Mutating a nanobody against a Campylobacter coli N-acetyltransferase

The target is UDP-4-amino-4,6-dideoxy-N-acetyl-beta-L-altrosamine N-acetyltransferase from Campylobacter coli. The site consists mostly of beta strands, with acidic, polar and hydrophobic side chains.

Target sequence: MIKLKNFTELNSQEIELIFKWRNHPDINQFMKTKYIDFEEHLRFLKKLHQDSSKKYFLVFQDEQIIGVIDFVNITTKSCEFGLYAKPNLKGVGQILMNEIIKYAFENLKVNHFTIYDEDKDFYHICLKQSDCKALPS

Starting nanobody: EVQLVESGGGVVQPGGSLRLSCAASGSIDSIKVMAWYRQAPGKQRELVALIKSSGSIESADSVKGRFTISRVNAKDTVYLQMNSLRPEDTALYYCYMAGIRDGRGGVYWGQGTLVTVSS

Predicted starting complex, target first:
């Protein structure tokens, strides 16, 4: 069972967990700002309550936290998306990407989505959610 | 913020030609796909043509030989040359781009430009 928990609903332990992940070398290498302090982290989380252009989710598989998915610069036409796995957890990338696709179609109401493959120029364009479901990886 | 701006739509007689263009405002670090889609009233949005960063092109069978997608190097701009236009090509044409920005995947749609083919 996959479950998404909005960053606006995290408890204090989960807030501390994602802070440590955010500053973890395996994750922060992909961030615009490498390191943040805890006050910056809390300010970010507080701003999310009022910012409809951003959605961040902690992802659970069978009650186990496996990673984060996010959407930024959300408009009626466009969005940008990211994901990262729990540090040292392998094999969850497809699960996280499937949750991005699901949220985009069901909640952001996109008409179209493109799946990016790091090893290839481009991989799949989906006209509807079911077209994305069987993505090779 | 990235916005796509289409231009070049209009009214044309059957057999005529139009050239659509689309430019991204704002910076996309790595564009993977540029494409044109169209949507006629009461129909689903459909792919017209796409061009990948590799240079690969795909086109809908209904437009092969008539429409040509192209891009300009060093610019975030895509074109659709539409020749031998038919009434069934009447639709709202949308620009679409997908790529990488600030370490994230991004998908972007334009507002659409109307093409009307009528005698």
């Amino acid at each position: 069972m996959i479950k998404l928990k909005n960053f606006t609903e995290l408890n204090s332990q989960e807030i501390e967990l994602i802070f440590k992940w955010r500053n973890h070398p395996d994750i922060n290498q992909f961030m615009k700002t490498k390191y943040i302090d805890f006050e910056e982290h809390l300010r970010f989380l507080k701003k999310l309550h009022q910012d409809s252009s951003k959605k961040y989710f902690l992802v659970f598989q069978d009650e186990q936290i496996i990673g984060v998915i996010d959407f930024v610069n959300i408009t009626t036409k466009s969005c940008e998306f990211g994901l990262y796995a729990k540090p040292n957890l392998k094999g969850v990338g497809q699960i996280l990407m499937n949750e991005i696709i699901k949220y985009a179609f069901e909640n952001l109401k996109v008409n179209h989505f493109t799946i990016y493959d790091e090893d290839k120029d481009f991989y799949h364009i989906c006209l509807k959610q079911s077209d994305c479901k069987a993505l090779p990886s | 913020e990235v916005q796509l701006v289409e231009s070049g739509g209009g009214v044309v007689q059957p057999g005529g030609s139009l050239r659509l263009s689309c430019a991204a405002s704002g910076s996309i670090d790595s564009i993977k796909v540029m494409a044109w889609y169209r949507q006629a009233p009461g129909k689903q949005r459909e792919l017209v043509a796409l061009i990948k960063s590799s240079g690969s092109i795909e086109s809908a069978d209904s437009v092969k030989g008539r429409f040509t997608i192209s891009r300009v190097n060093a610019k975030d701009t895509v074109y659709l040359q539409m020749n031998s236009l038919r009434p069934e090509d009447t639709a709202l044409y949308y620009c679409y781009m997908a790529g990488i920005r600030d370490g994230r995947g991004g998908v972007y749609w334009g507002q659409g430009t109307l093409v009307t083919v009528s005698s």

All structures and outcomes here are computed, and none was measured in an experiment. Numbering is sequential along each chain. Every mutation is in the binder, and each mutant is built on the running best and compared with it.

Q: How does glycine in place of Val107, in CDR3, affect binding?

A: Predicted binding improves, and this mutant becomes the running best. The residue's backbone hydrogen bond moves from target Cys79 to His112, while binder Val33 and Tyr37 gain packing against target Ile125. Glycine's flexibility may let the loop settle differently, although some packing against target Glu80 is lost.

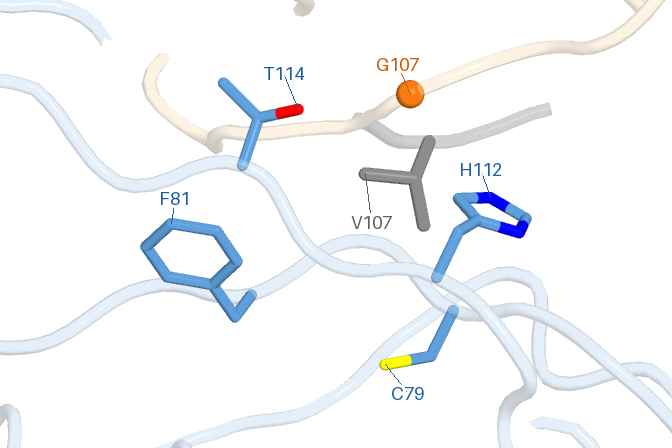
Glycine in place of Val107 near target Cys79 and His112, with the old residue gray, the new orange and the target blue. These views use one predicted model apiece and draw its polar contacts as dashes; the discussion ignores those that don't recur across predictions.

Q: Which binds more tightly, the running best or a mutant with serine in place of Ala35 and phenylalanine in place of Tyr96?

A: The running best, by a wide predicted margin. Ala35 in CDR1 only grazes target Ile125, whereas Tyr96 in CDR3 lies against target His112 and Ile125 and hydrogen-bonds to Thr114. Phenylalanine lacks the hydroxyl for that bond, but the mutant cannot be placed reliably, so the cause is uncertain.

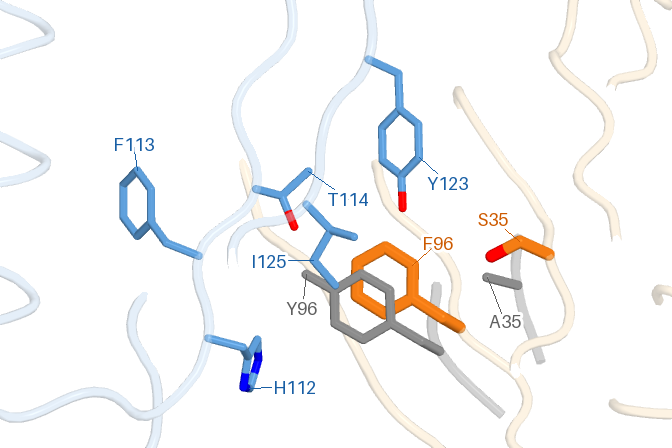
Phenylalanine in place of Tyr96 and serine in place of Ala35, near target His112, Thr114 and Ile125.

Q: Do aspartate in place of Ser54 and asparagine in place of Gly106 damage the interface?

A: Yes, binding is predicted to suffer badly. Ser54 in CDR2 hydrogen-bonds to target Asp121, which might repel an aspartate. Gly106 in CDR3 skims target Cys79 to Phe81, where room may be short. Without a dependable model of the mutant complex, both explanations remain guesses.

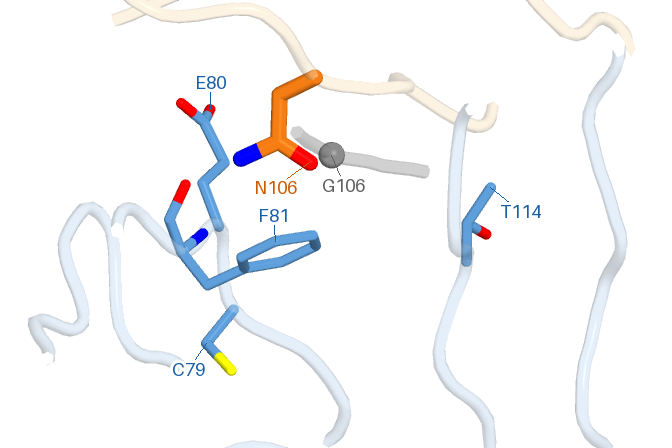
Asparagine in place of Gly106, beside target Cys79, Glu80 and Phe81.

Q: Assume arginine in place of Lys52 and methionine in place of Gly105. Does binding drop?

A: No, it is predicted to rise, and both mutations carry forward. Met105 in CDR3 keeps the backbone hydrogen bond to target Phe81 and adds packing against Phe81, Thr114, Tyr116 and Tyr123, plausibly filling space that glycine leaves empty. In CDR2, Arg52 rests on target Phe122 and bonds to the backbone of Tyr123, where lysine bonds to that of Asp121. Either mutation could supply the gain.

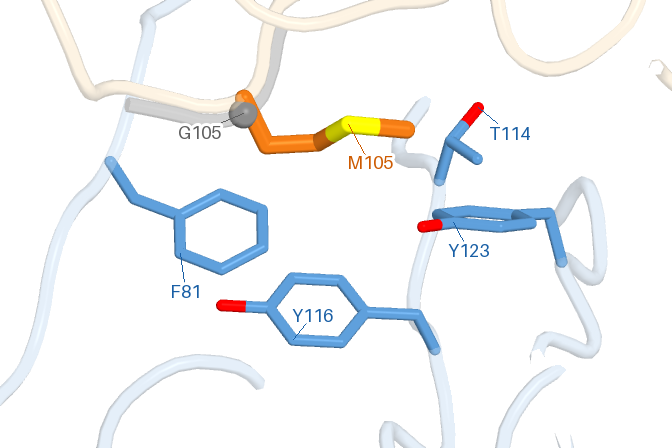
Methionine in place of Gly105, among target Phe81, Thr114, Tyr116 and Tyr123.

Q: Glutamate in place of Arg104 and serine in place of Gly106: keep or toss?

A: Toss; predicted binding worsens. Arg104 in CDR3 forms a salt bridge with target Asp70 and a hydrogen bond to Tyr56. Glutamate retains the packing against target Val72 and Phe81 but brings a negative charge close to Asp70, a likely penalty. Ser106 gains a hydrogen bond to target Glu80 as binder Tyr108 loses its own.

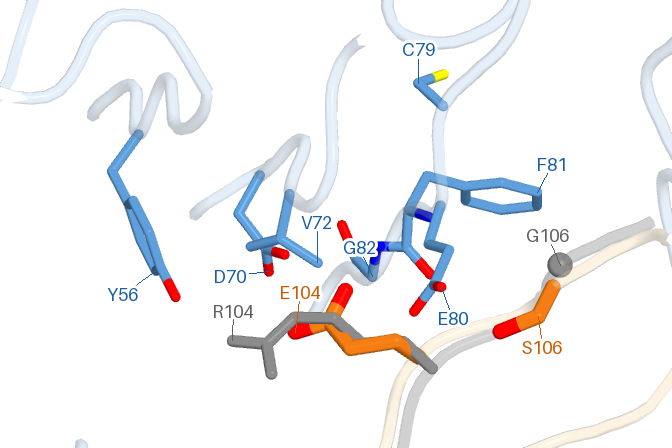
Glutamate in place of Arg104 and serine in place of Gly106, near target Tyr56, Asp70 and Glu80.

Q: With leucine in place of Gly103 and phenylalanine in place of Met105, would the binder hold on more firmly?

A: No, it is predicted to hold far less firmly. Leu103 in CDR3 reaches target Phe30 and Met31, where glycine makes little contact. Phe105 keeps the backbone bond but loses target Tyr123, and binder Val33 comes off target Ile125. The added bulk may shift the binder, though neither mutation is tested alone.

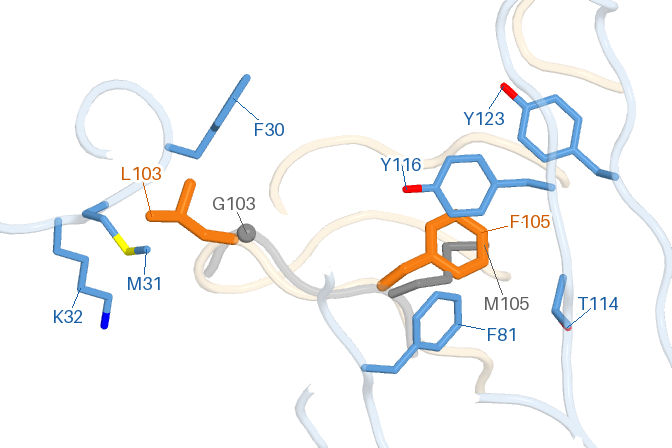
Phenylalanine in place of Met105 and leucine in place of Gly103, near target Phe30, Met31, Phe81 and Tyr123.

Q: What is the outcome of phenylalanine in place of Tyr96 and serine in place of Tyr108?

A: Predicted binding is greatly impaired. Phe96 still lies against target His112 and Ile125 but cannot hydrogen-bond to Thr114. Ser108, also in CDR3, loses tyrosine's bond to target Glu80 and finds no lasting partner. Both polar losses may matter.

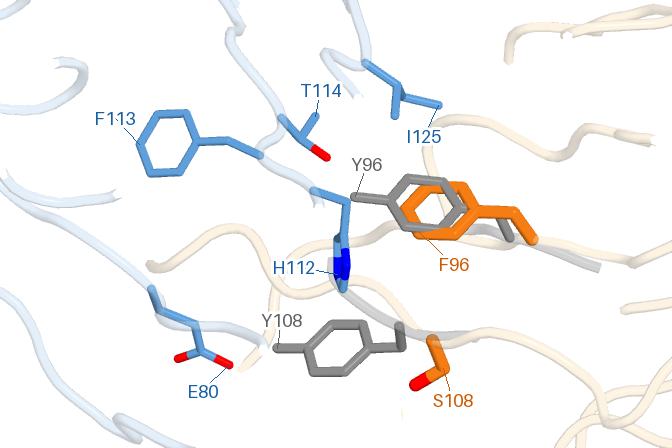
Phenylalanine in place of Tyr96 and serine in place of Tyr108, near target Glu80, His112 and Thr114.

Q: Compare the running best with a mutant carrying serine in place of Tyr96 and tyrosine in place of Gly106. Which binds more tightly?

A: The running best is predicted to bind much more tightly. The mutant's position on the target is unresolved. Serine is probably too short to replace tyrosine against target His112, Thr114 and Ile125, and a ring at binder position 106 may crowd target Cys79 and Glu80.

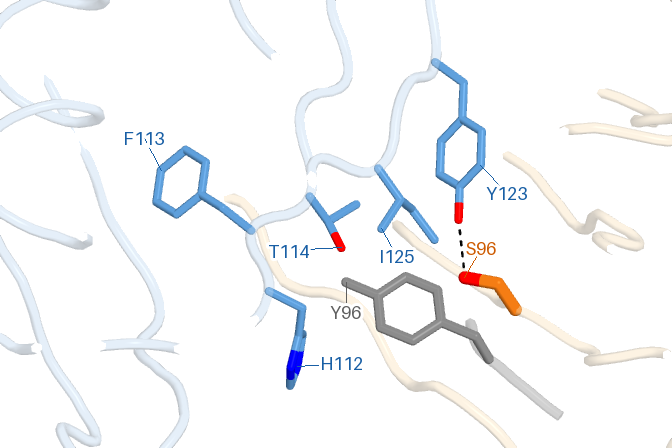
Serine in place of Tyr96, near target His112, Thr114 and Ile125.

Q: Would histidine in place of both Arg52 and Arg104 harm the interface?

A: No, predicted binding holds about level, and the running best stays as it is. His52 packs against target Phe122 and Tyr123 without arginine's bond to the backbone. His104 stays against target Val72 and Phe81 and exchanges the Asp70 salt bridge for a hydrogen bond, suggesting that a full positive charge is not essential there.

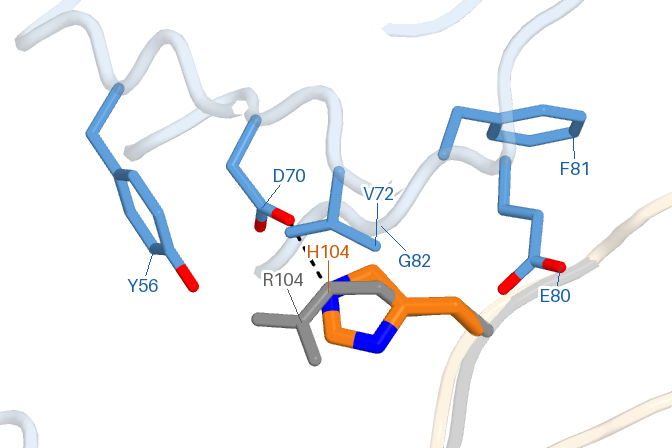
Histidine in place of Arg104, near target Asp70, Val72 and Phe81.

Q: Suppose the binder has tryptophan in place of Ile100 and phenylalanine in place of Tyr108. Does binding fall?

A: No, it is predicted to rise, making this the running best. Ile100 in CDR3 has no stable contact, but tryptophan's broad ring reaches target Tyr116 and Tyr123 and hydrogen-bonds to the latter. Binder Lys32 also gains a salt bridge with target Asp121. Phe108 gives up the bond to target Glu80, so tryptophan seems the likelier contributor, though the pair leaves that unproven.

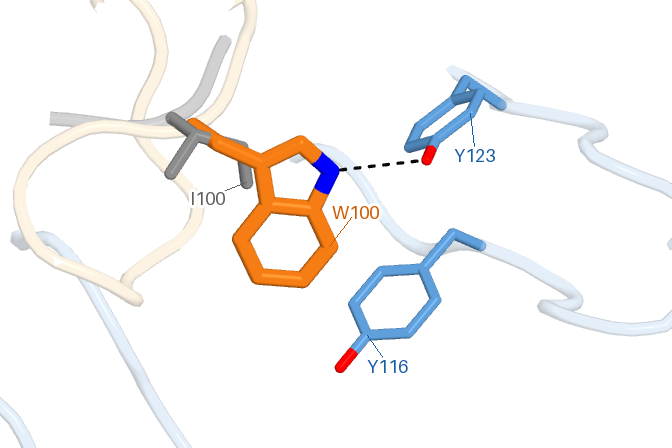
Tryptophan in place of Ile100, beside target Tyr116 and Tyr123.

Q: Valine in place of Arg52 and leucine in place of Tyr96: keep or toss?

A: Toss; predicted binding worsens sharply. Val52 touches target Tyr123 but loses the bond to its backbone and the contact with Phe122. Leu96 retains only target Ile125, forfeiting hydrogen bonds to His112 and Thr114. These smaller, nonpolar side chains apparently preserve too little.

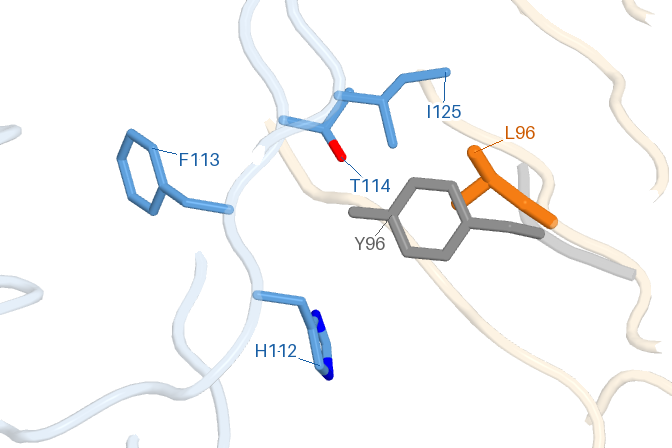
Leucine in place of Tyr96, near target His112, Thr114 and Ile125.

Q: Would isoleucine in place of Asp102 and phenylalanine in place of Met105 give a firmer hold?

A: No, the predicted hold is far weaker. Ile102 in CDR3 packs against target Lys32, which aspartate only brushes, and Phe105 keeps methionine's partners. These local contacts do not explain the drop. Losses elsewhere may contribute, including the salt bridge from binder Lys32 to target Asp121.

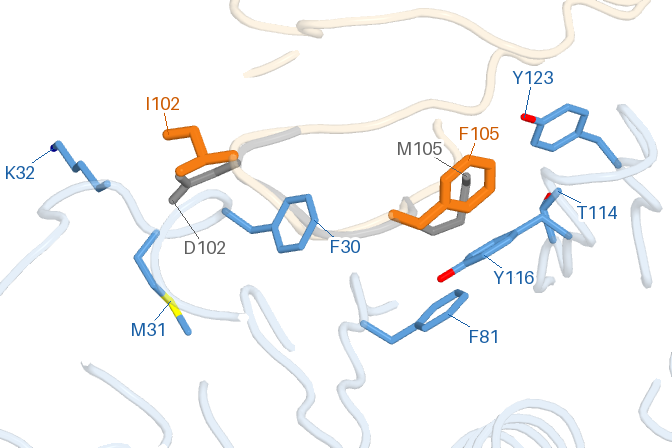
Phenylalanine in place of Met105 and isoleucine in place of Asp102, near target Lys32, Phe81 and Tyr116.

Q: How does binding respond to tryptophan in place of Arg104 and lysine in place of Phe108?

A: It is predicted to weaken severely, and no trustworthy bound arrangement emerges. Tryptophan cannot reproduce arginine's salt bridge with target Asp70 and may be too bulky beside Val72 and Phe81. Phe108 has only glancing contact with target Glu80 and His112, but its replacement could also contribute.

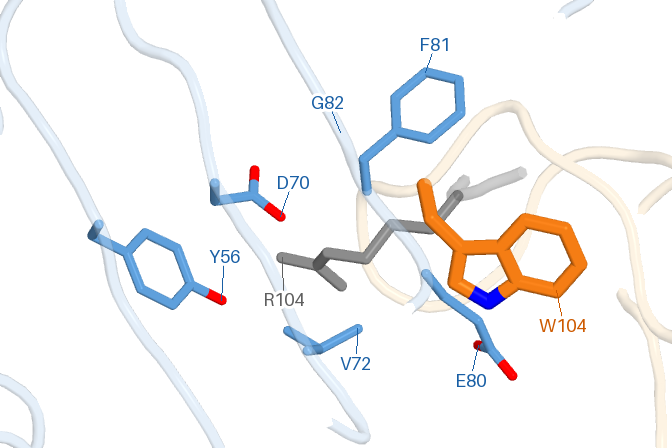
Tryptophan in place of Arg104, near target Tyr56, Asp70, Val72 and Phe81.

Q: Which is the tighter binder, the mutant with methionine in place of Tyr96 or the running best?

A: The predictions strongly favor the running best. Methionine reaches target Ile125 but loses the packing against His112 and the hydrogen bonds to His112 and Thr114. This lone mutation isolates the importance of Tyr96, and suggests that hydrophobic contact cannot substitute for its ring and hydroxyl.

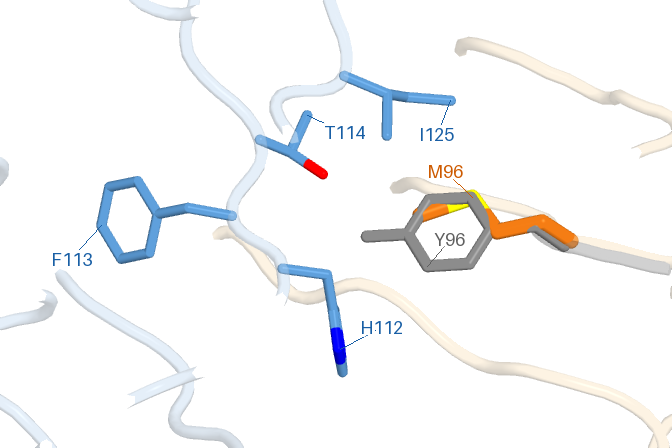
Methionine in place of Tyr96, near target His112, Thr114 and Ile125.

Q: Does aspartate in place of Trp100 damage the interface?

A: Yes, predicted binding suffers. Aspartate loses tryptophan's contacts with target Tyr116 and Tyr123, and the salt bridge from binder Lys32 to target Asp121 disappears. A short, charged side chain seems poorly suited to this aromatic patch.

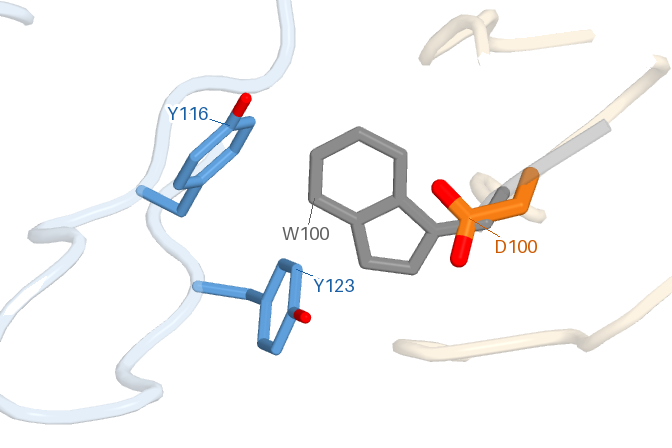
Aspartate in place of Trp100, beside target Tyr116 and Tyr123.

The overall best design has arginine in place of Lys52, tryptophan in place of Ile100, methionine in place of Gly105, glycine in place of Val107 and phenylalanine in place of Tyr108. It is predicted to bind far better than the starting nanobody, with a confidently modelled interface.

Final sequence: EVQLVESGGGVVQPGGSLRLSCAASGSIDSIKVMAWYRQAPGKQRELVALIRSSGSIESADSVKGRFTISRVNAKDTVYLQMNSLRPEDTALYYCYMAGWRDGRMGGFWGQGTLVTVSS

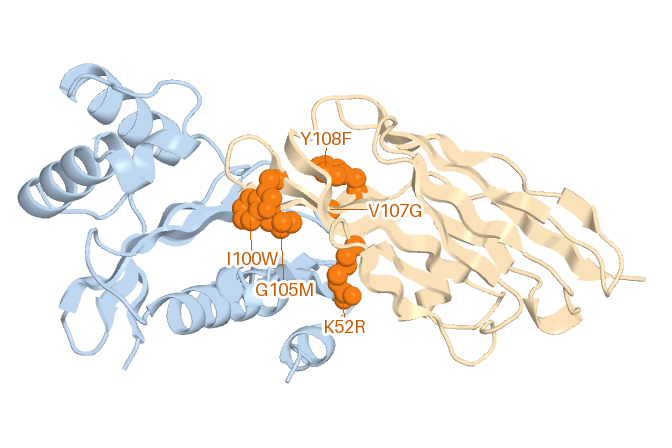
The final complex, with the target pale blue, the binder pale orange and side chains that differ from the start as orange spheres.

The predictions favor a binder whose CDR3 combines packing with well-placed polar groups. Position 96 calls for tyrosine against target His112, Thr114 and Ile125, and every mutant replacing it fares far worse. Binder Trp100 and the flexible Met105 cover the aromatic patch around target Tyr116 and Tyr123, while the backbone at 105 pairs with target Phe81. Binder position 104 suits a hydrogen-bond donor facing target Asp70, either arginine or apparently histidine, and 107 favors glycine over valine. Around these, binder Arg101 and Lys32 pair with target Glu80 and Asp121, and binder Val33, Tyr37, Arg52 and Trp109 extend the packing.

The predictions discourage aspartate at binder position 100. They also weigh against glutamate or tryptophan at 104, phenylalanine at 105 and replacing Gly106, although those cautions rest on paired mutations.